# Side-chain changes in an antibody Fv against mitochondrial Cx9C motif-containing protein 4

Target, Cx9C motif-containing protein 4 from Saccharomycetaceae: MAQQTPSCKPQACAIQNCLFSNNYNESRCDQAINDLYRCCEKFYKETNSKGVTPCCPKPDLLRTKMTQRGLQEE

Starting Fv: VH: QVQLVQSGAEVKKPGASVKVSCKGSGYTSTDYRIHWVRQAPGQRLEWIGEIGFKKGQTRYNQKFKGRVTLTVDISASTAYMELSSLRSEDTAVYYCARQDVNDPKDFIWGQGTLVTVSS VL: DVVMTQSPLSLPVTPGEPASISCRSSQSFEEGYGINFLNWYLQKPGQSPQLLIYGVDDRASGVPDRFSGSGSGTDFTLKISRVEAEDVGVYYCMQSMQAPNTFGQGTKVEIK

Backbone model:
């Protein structure tokens, strides 16, 4: 059967919706942002960092963003 | 079937105000936002602002801030855009568009409302 | 405001031939969350605009697969693999990365 690469479009949509609902106050949207980056991490693991999606930062930028937010290494 | 039906064309003099309505039908959810976009003759589309239908939260293009007010009437399933202090350069077709919060590809446009500002 | 610049502004095409429309932003979409919030709309003659592509490359329901989108950062492209007569109209890119949402100038596609 076809392999399923995770789509992170729902998580990207959730960020935009959260910002709209919270007057674009990012601090109220940390969960949605973190959810996107975790989805993107899974996407790159499953594609051996060779996949491309408009919903995710490129792998090097993703690592930087996740480190800044304390998301790596549990 | 989901539809947005806008109020009819308007002719206004400079300095007046106009209020365009956008009535939705074919859905019961309030989990969407209404965008307002205009198109002057021969010009690009121009975003005016948006309003969340459930809570009425707004975001405006600063170009129009102070002259535009977006409102909703949930019981009538209708959104409104009011533009004050009209000038000739406000002559345009004004569109409303509904974007679903959970499926942003679900994006439906009204038929447009021509507003003509002439002295 | 983020300025969106399309080229060409006028695109006469022969049916059956490919077409390509460029959209460039004044600010990179990678500076925010790394998400490319870029849409394409088609306005057919005498009609309201309609969503064609959401989020760079995701076709809206009912849009034929001859339409495809690509790009990242500052440079985005809409391609039509084989233009049909029903594809005439004005194509707009729009960014929603940063308020206000802003549209490109439009590209008028017409049959020559």
């Amino acid at each position: 059967m076809a392999q399923q690469t995770p789509s992170c479009k729902p998580q990207a949509c959730a960020i935009q919706n959260c910002l709209f609902s919270n007057n674009y106050n990012e601090s109220r949207c940390d969960q949605a942002i973190n959810d996107l980056y975790r989805c993107c991490e899974k996407f790159y693991k499953e594609t051996n960092s060779k996949g491309v999606t408009p919903c995710c930062p490129k792998p090097d930028l993703l690592r930087t963003k996740m480190t800044q937010r304390g998301l790596q290494e549990e | 079937q989901v539809q947005l039906v806008q109020s009819g064309a308007e002719v206004k003099k400079p300095g007046a105000s106009v209020k365009v309505s956008c009535k939705g039908s074919g859905y019961t959810s309030t989990d969407y936002r209404i965008h307002w976009v205009r198109q002057a003759p021969g010009q690009r589309l121009e975003w005016i602002g948006e309003i969340g239908f459930k809570k009425g939260q707004t975001r405006y293009n600063q170009k129009f801030k102070g002259r535009v007010t977006l409102t909703v009437d949930i019981s009538a399933s209708t959104a409104y855009m009011e533009l004050s202090s009209l000038r000739s350069e406000d002559t345009a077709v004004y569109y409303c568009a509904r974007q679903d919060v959970n499926d942003p590809k679900d994006f439906i446009w009204g038929q447009g409302t021509l507003v003509t500002v002439s002295s | 405001d983020v300025v969106m610049t399309q080229s060409p502004l006028s695109l006469p095409v022969t049916p059956g031939e490919p077409a390509s429309i460029s959209c460039r932003s004044s600010q990179s979409f990678e500076e925010g969350y790394g998400i490319n919030f870029l849409n394409w709309y088609l306005q057919k003659p005498g009609q309201s605009p309609q969503l064609l592509i959401y989020g760079v490359d995701d076709r809206a329901s009912g849009v034929p697969d001859r339409f495809s989108g690509s790009g990242s950062g500052t440079d985005f492209t809409l391609k039509i693999s084989r233009v049909e007569a029903e594809d005439v109209g004005v194509y707009y890119c729009m960014q929603s990365m940063q308020a206000p949402n802003t549209f490109g100038q439009g590209t008028k596609v017409e049959i020559k």

The site comprised a helical stretch of the target, including Lys9, Gln16, Asn17 and Phe20, neighbouring helices, and a loop carrying Pro54 and Cys55. The heavy chain (HC) gathered around Phe20, while the light chain (LC) covered Lys9, Gln16 and the loop.

Binder residues are marked HC or LC, and unmarked residues belong to the target. Numbering is sequential along each chain. All structures and outcomes came from computational prediction rather than measurement, so real binding may differ.

## Round 1

HC Q57E + LC F37R gave a poorer predicted binder than the starting design. HC Gln57 had rested against Phe20, and LC Phe37 against Gln16. The variant could not be placed reliably on the target, leaving the cause unclear.

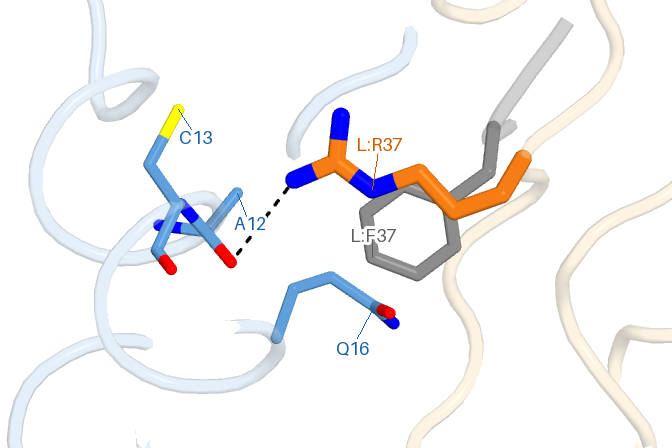
LC F37R beside Ala12, Cys13 and Gln16, with the old side chain gray, the new one orange and target residues blue. Only one of the repeated predictions is pictured each time, with dashes for its possible hydrogen bonds; the text follows the consensus of the predictions, so the two can differ.

## Round 2

With HC Q99R + HC V101I + LC I35Y + LC Q98T, computed binding stayed about level, and the starting design was retained. HC Ile101 preserved a backbone hydrogen bond to Asn17, and LC Tyr35 added Ile15 to the existing hydrophobic contacts. HC Arg99 only grazed the target, and LC Thr98 made no lasting contact.

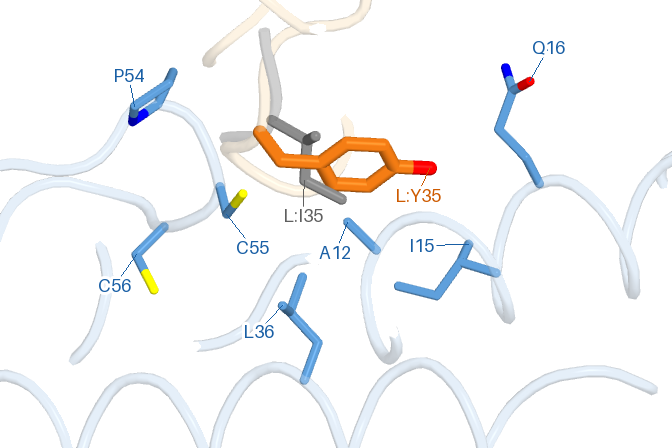
LC I35Y among Ala12, Ile15, Leu36 and Cys55.

## Round 3

HC R33S + LC I35T lowered computed binding. HC Arg33 had hydrogen-bonded to Asn17 and lain against Phe20, while LC Ile35 had touched Ala12, Leu36 and Cys55. Shortening both may have removed too much support, but no dependable pose emerged to confirm this.

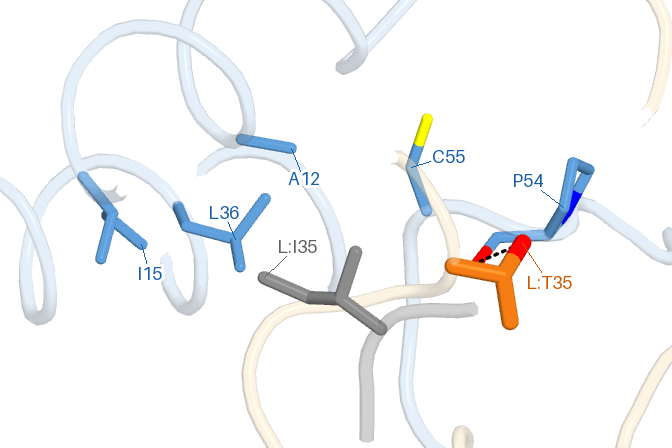
LC I35T near Ala12, Leu36 and Cys55.

## Round 4

HC P104E + LC I35T + LC F37R + LC Y54E produced a far better predicted binder, which became the best design so far. In the framework, LC Glu54 formed a salt bridge with Lys9, which the tyrosine had only brushed, while LC Asp57 lost its own bridge to that lysine. HC Glu104 and LC Arg37 maintained contact with Cys13 and Gln16, respectively, and LC Thr35 retained only Cys55.

The new charge pair plausibly helped, although no change was isolated. LC I35T and LC F37R had each appeared in a poorer variant, suggesting that the accompanying changes mattered.

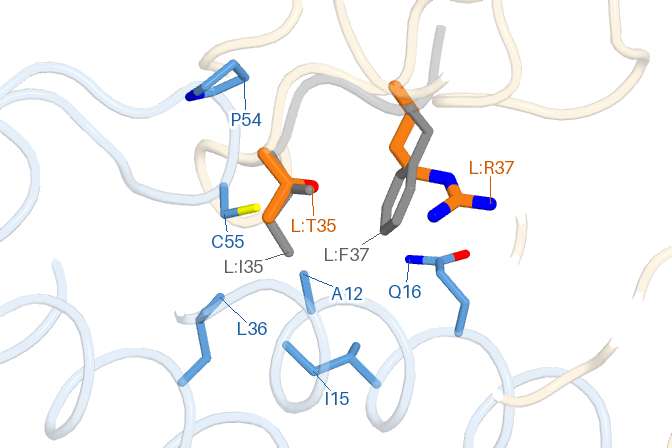
LC I35T + LC F37R with Ala12, Gln16, Pro54 and Cys55.

## Round 5

HC R33N + LC Y33L left computed binding essentially unchanged and was not kept. HC Asn33 still touched Phe20 but lacked the hydrogen bond to Asn17. LC Leu33 held on to target Ile33 and Tyr37 while losing Ile15, Leu19 and Glu26. The lost contacts seemed dispensable here.

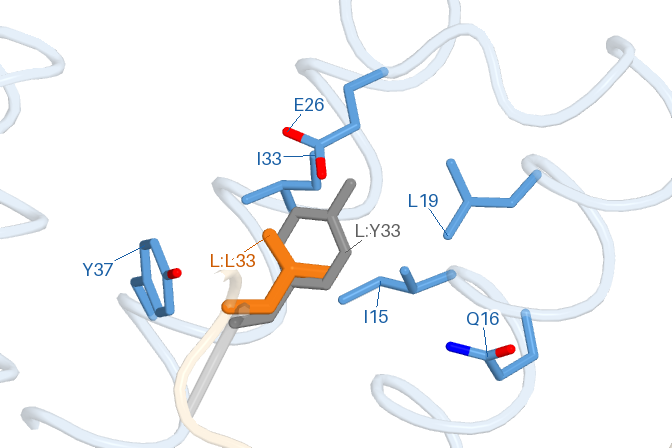
LC Y33L facing target Ile15, Leu19, Glu26 and Ile33.

## Round 6

After LC T35I + LC R37F + LC E54Y + LC D57S, computed binding went down sharply. The restored LC Ile35 and LC Phe37 made broader nonpolar contact, but LC Tyr54 could not bridge to Lys9. LC Ser57 scarcely reached Pro54, and LC Asn36 lost a hydrogen bond there. Extra packing apparently could not offset these losses.

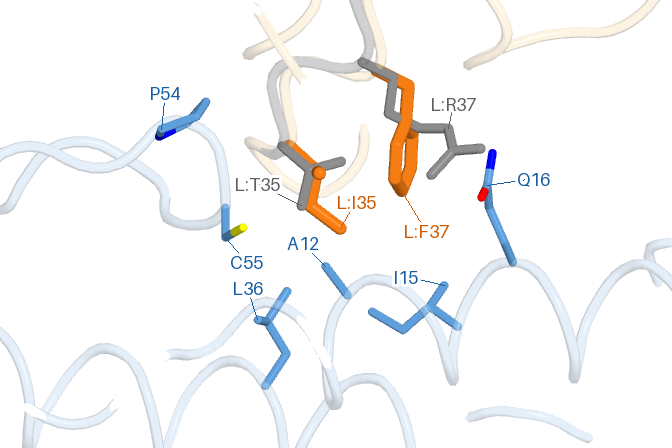
LC T35I + LC R37F beside Ala12, Gln16, Leu36 and Cys55.

## Round 7

HC E50V + HC V101I raised computed binding, and both changes were carried forward. HC Val50, in CDR-H2, lay against Phe20 as the glutamate had, and HC Ile101 kept the backbone bond to Asn17. HC Arg59 lost its hydrogen bond to Tyr24. No new contact explained the gain, though valine probably suited the aromatic ring better than a carboxylate did.

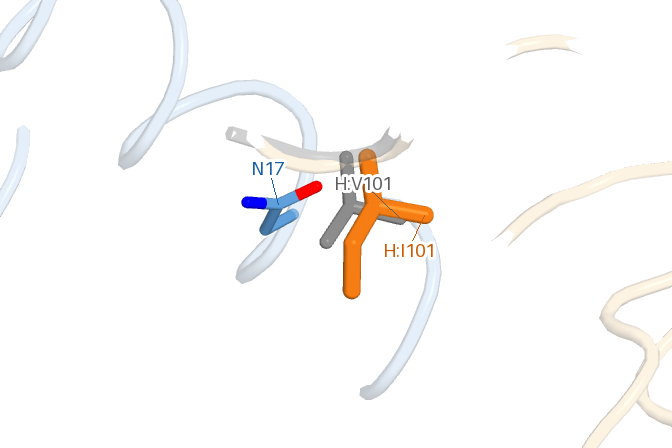
HC V101I next to Asn17.

## Round 8

The LC T35F + LC R37F variant was a poorer predicted binder than the best design so far. Both CDR-L1 rings widened their contacts, LC Phe35 adding Ala12, Ile15, Gln16 and Leu36, and LC Phe37 adding Ala12 and Cys13. The contacts did not explain the decline, but enclosing the polar Gln16 with rings may have been costly.

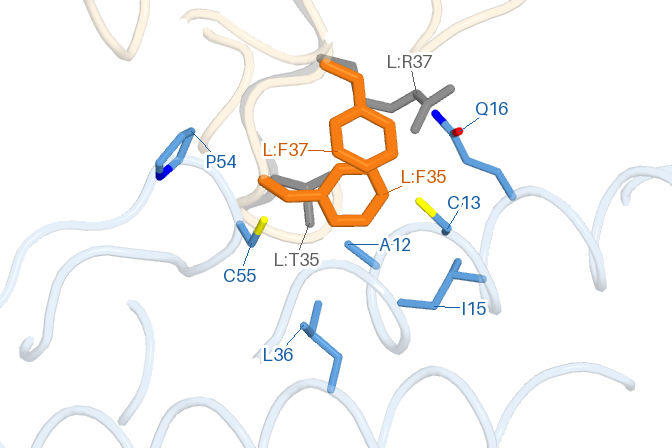
LC T35F + LC R37F with Ala12, Cys13, Ile15 and Gln16.

## Round 9

With HC Q57E + LC A99P, computed binding went up, giving a new best design so far. HC Glu57 stayed against Phe20, while LC Pro99 in CDR-L3 reached Tyr24, which the alanine had not engaged. LC Thr35 gained a hydrogen bond to the Pro54 backbone, and LC Tyr33 traded Ile15 and Leu19 for packing against Tyr37 and a backbone bond to Gln16. Proline stacks well on aromatic rings and may have contributed, but was not tested alone.

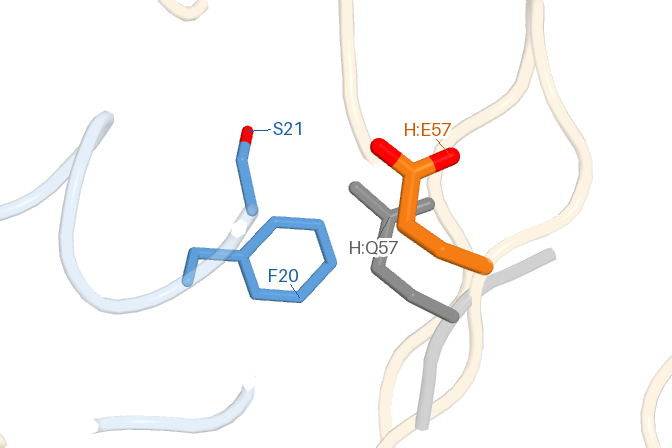
HC Q57E beside Phe20 and Ser21.

## Round 10

HC E57N + HC K105R + LC N36R + LC D57G reduced computed binding. LC Arg36 gained hydrogen bonds to the backbone of Thr53 and Cys56, but LC Gly57 lost Pro54, and HC Arg105 brought positive charge near Lys9. That repulsion may have contributed, along with the loss of the salt bridge from LC Glu30 to Lys58.

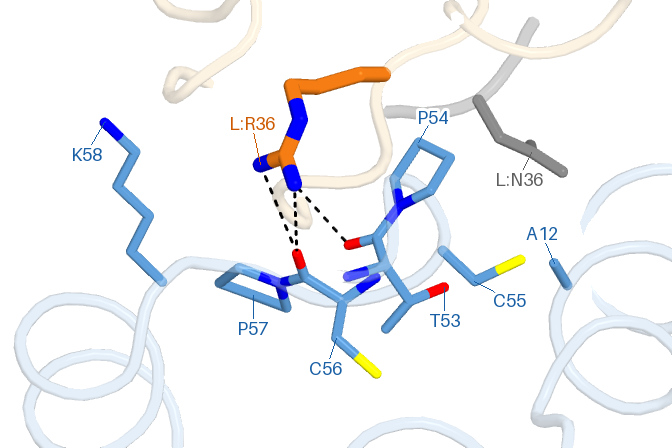
LC N36R along Thr53, Pro54, Cys55 and Cys56.

## Round 11

HC G52D + LC Y33D + LC G34R + LC D58Q made a poorer predicted binder. New salt bridges joined LC Asp33 to Lys65 and Arg69, and LC Arg34 to Glu26. However, LC Asp33 also sat near the like-charged Glu26, and the bridges from LC Asp58 to Lys9 and LC Glu30 to Lys58 disappeared. These costs seemingly outweighed the new pairs.

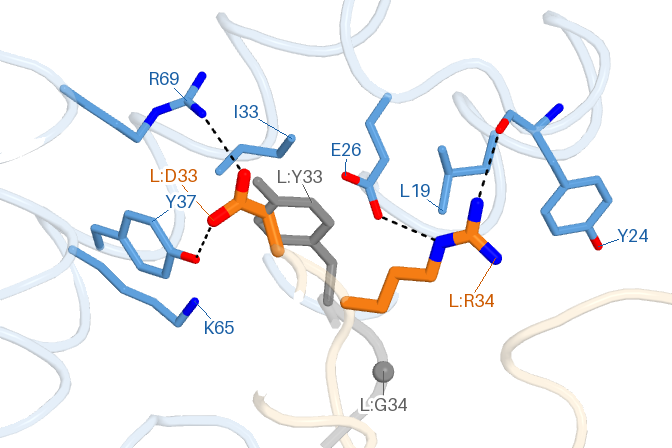
LC Y33D + LC G34R among Tyr24, Glu26, Lys65 and Arg69.

## Round 12

On reverting HC V50E + LC R37F, computed binding fell steeply. HC Glu50 returned a charge to the side of Phe20, and LC Phe37 touched Ala12 as well as Gln16. LC Thr35 lost its bond to Pro54. Both replacements still reached their partners, which pointed to chemical mismatch.

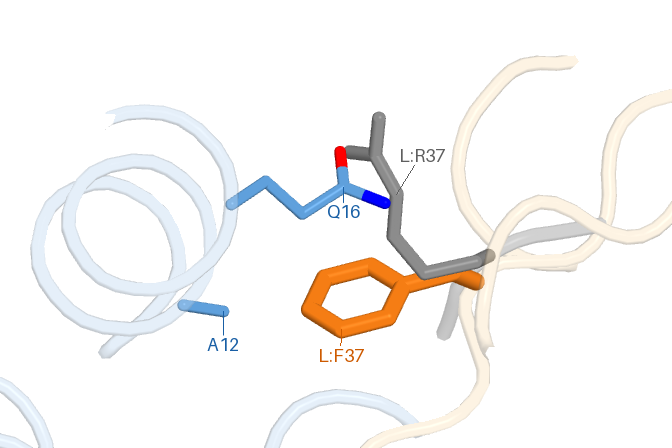
LC R37F near Ala12 and Gln16.

## Round 13

HC V50E + HC E104P + LC T35Y + LC E54Y yielded a far poorer predicted binder. The replaced residues had engaged Phe20, Cys13, Pro54 and Lys9, respectively. The modelled complex was too uncertain to show which mattered most.

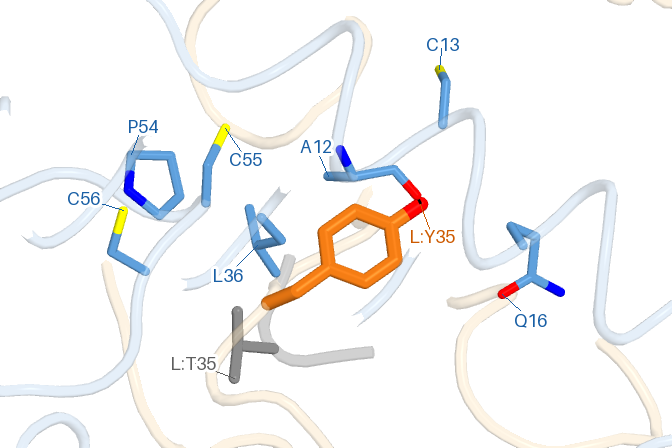
LC T35Y with Ala12, Leu36, Pro54 and Cys55.

## Round 14

LC T35L + LC R37F sent computed binding far down. LC Leu35 contacted Ala12, Ile15, Leu36 and Cys55 but lacked the threonine's hydrogen bond to Pro54, while LC Phe37 remained on Gln16. As in round 8, this pair of positions appeared to prefer polar side chains.

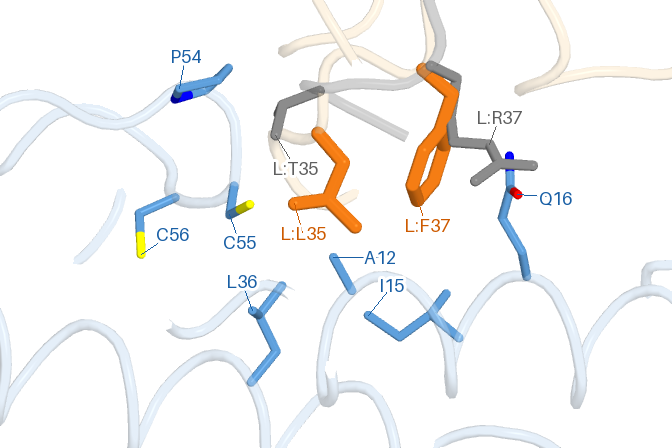
LC T35L + LC R37F beside Ile15, Gln16, Leu36 and Pro54.

## Round 15

Under HC S29F + HC V50E, computed binding went down. HC position 29 made no stable target contact before or after, so the charge of HC Glu50 against Phe20 was the likelier cause. The steeper fall in round 12 suggested that LC R37F carried its own cost.

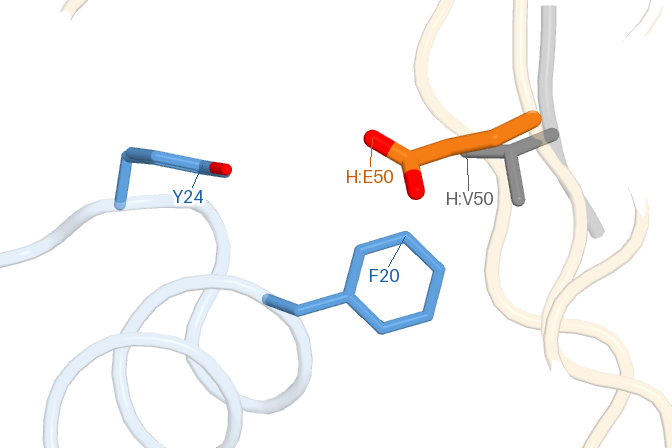
HC V50E next to Phe20 and Tyr24.

## Round 16

LC Y33I + LC T35K resulted in a much poorer predicted binder. LC Ile33 gained Ile15 but lost Tyr37 and the backbone bond to Gln16, and LC Lys35 merely skimmed Pro54. Since leucine had been tolerated at LC position 33, the long, charged lysine was the stronger suspect.

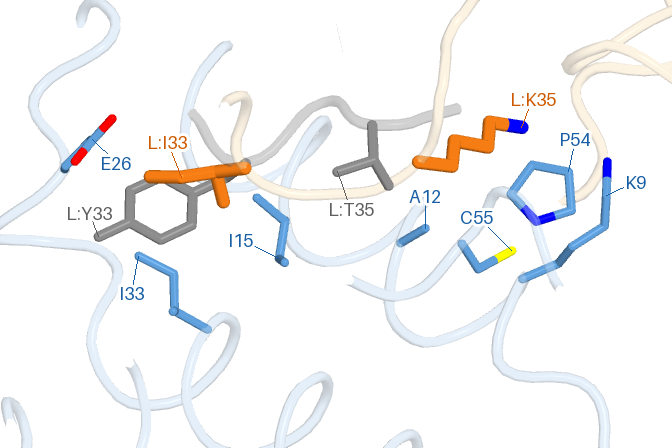
LC Y33I + LC T35K among target Ile15, Glu26, Ile33 and Pro54.

## The final design and what the predictions favored

The round 9 design was the best overall, a far better predicted binder than the start, with a confidently modelled interface. It carried HC E50V + HC Q57E + HC V101I + HC P104E + LC I35T + LC F37R + LC Y54E + LC A99P.

Final Fv: VH: QVQLVQSGAEVKKPGASVKVSCKGSGYTSTDYRIHWVRQAPGQRLEWIGVIGFKKGETRYNQKFKGRVTLTVDISASTAYMELSSLRSEDTAVYYCARQDINDEKDFIWGQGTLVTVSS VL: DVVMTQSPLSLPVTPGEPASISCRSSQSFEEGYGTNRLNWYLQKPGQSPQLLIEGVDDRASGVPDRFSGSGSGTDFTLKISRVEAEDVGVYYCMQSMQPPNTFGQGTKVEIK

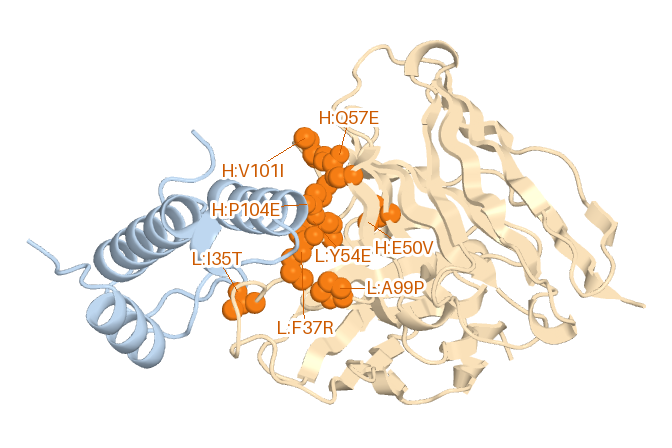
The whole final complex, with the target pale blue, the binder pale orange and side chains differing from the start as orange spheres.

Because changes always came in groups, individual preferences remained inferences. The predictions favored acidic side chains at LC 54 and LC 58 for Lys9, and at LC 30 for Lys58. They favored compact nonpolar residues against the target's rings, with HC Val50 on Phe20 and LC Pro99 on Tyr24, although HC Arg33, HC Glu57 and HC Arg59 were accommodated around Phe20. In CDR-L1 they favored small polar residues, LC Thr35 and LC Asn36, bonded to the Pro54 backbone, and LC Arg37 over Gln16, at least alongside LC Glu54 and HC Glu104.

The predictions argued against glutamate at HC 50, hydrophobic residues at both LC 35 and LC 37, a probable misfit of lysine at LC 35, and like charges beside Lys9 or Glu26. On this surface, they favored matching polarity and charge over simply adding contacts.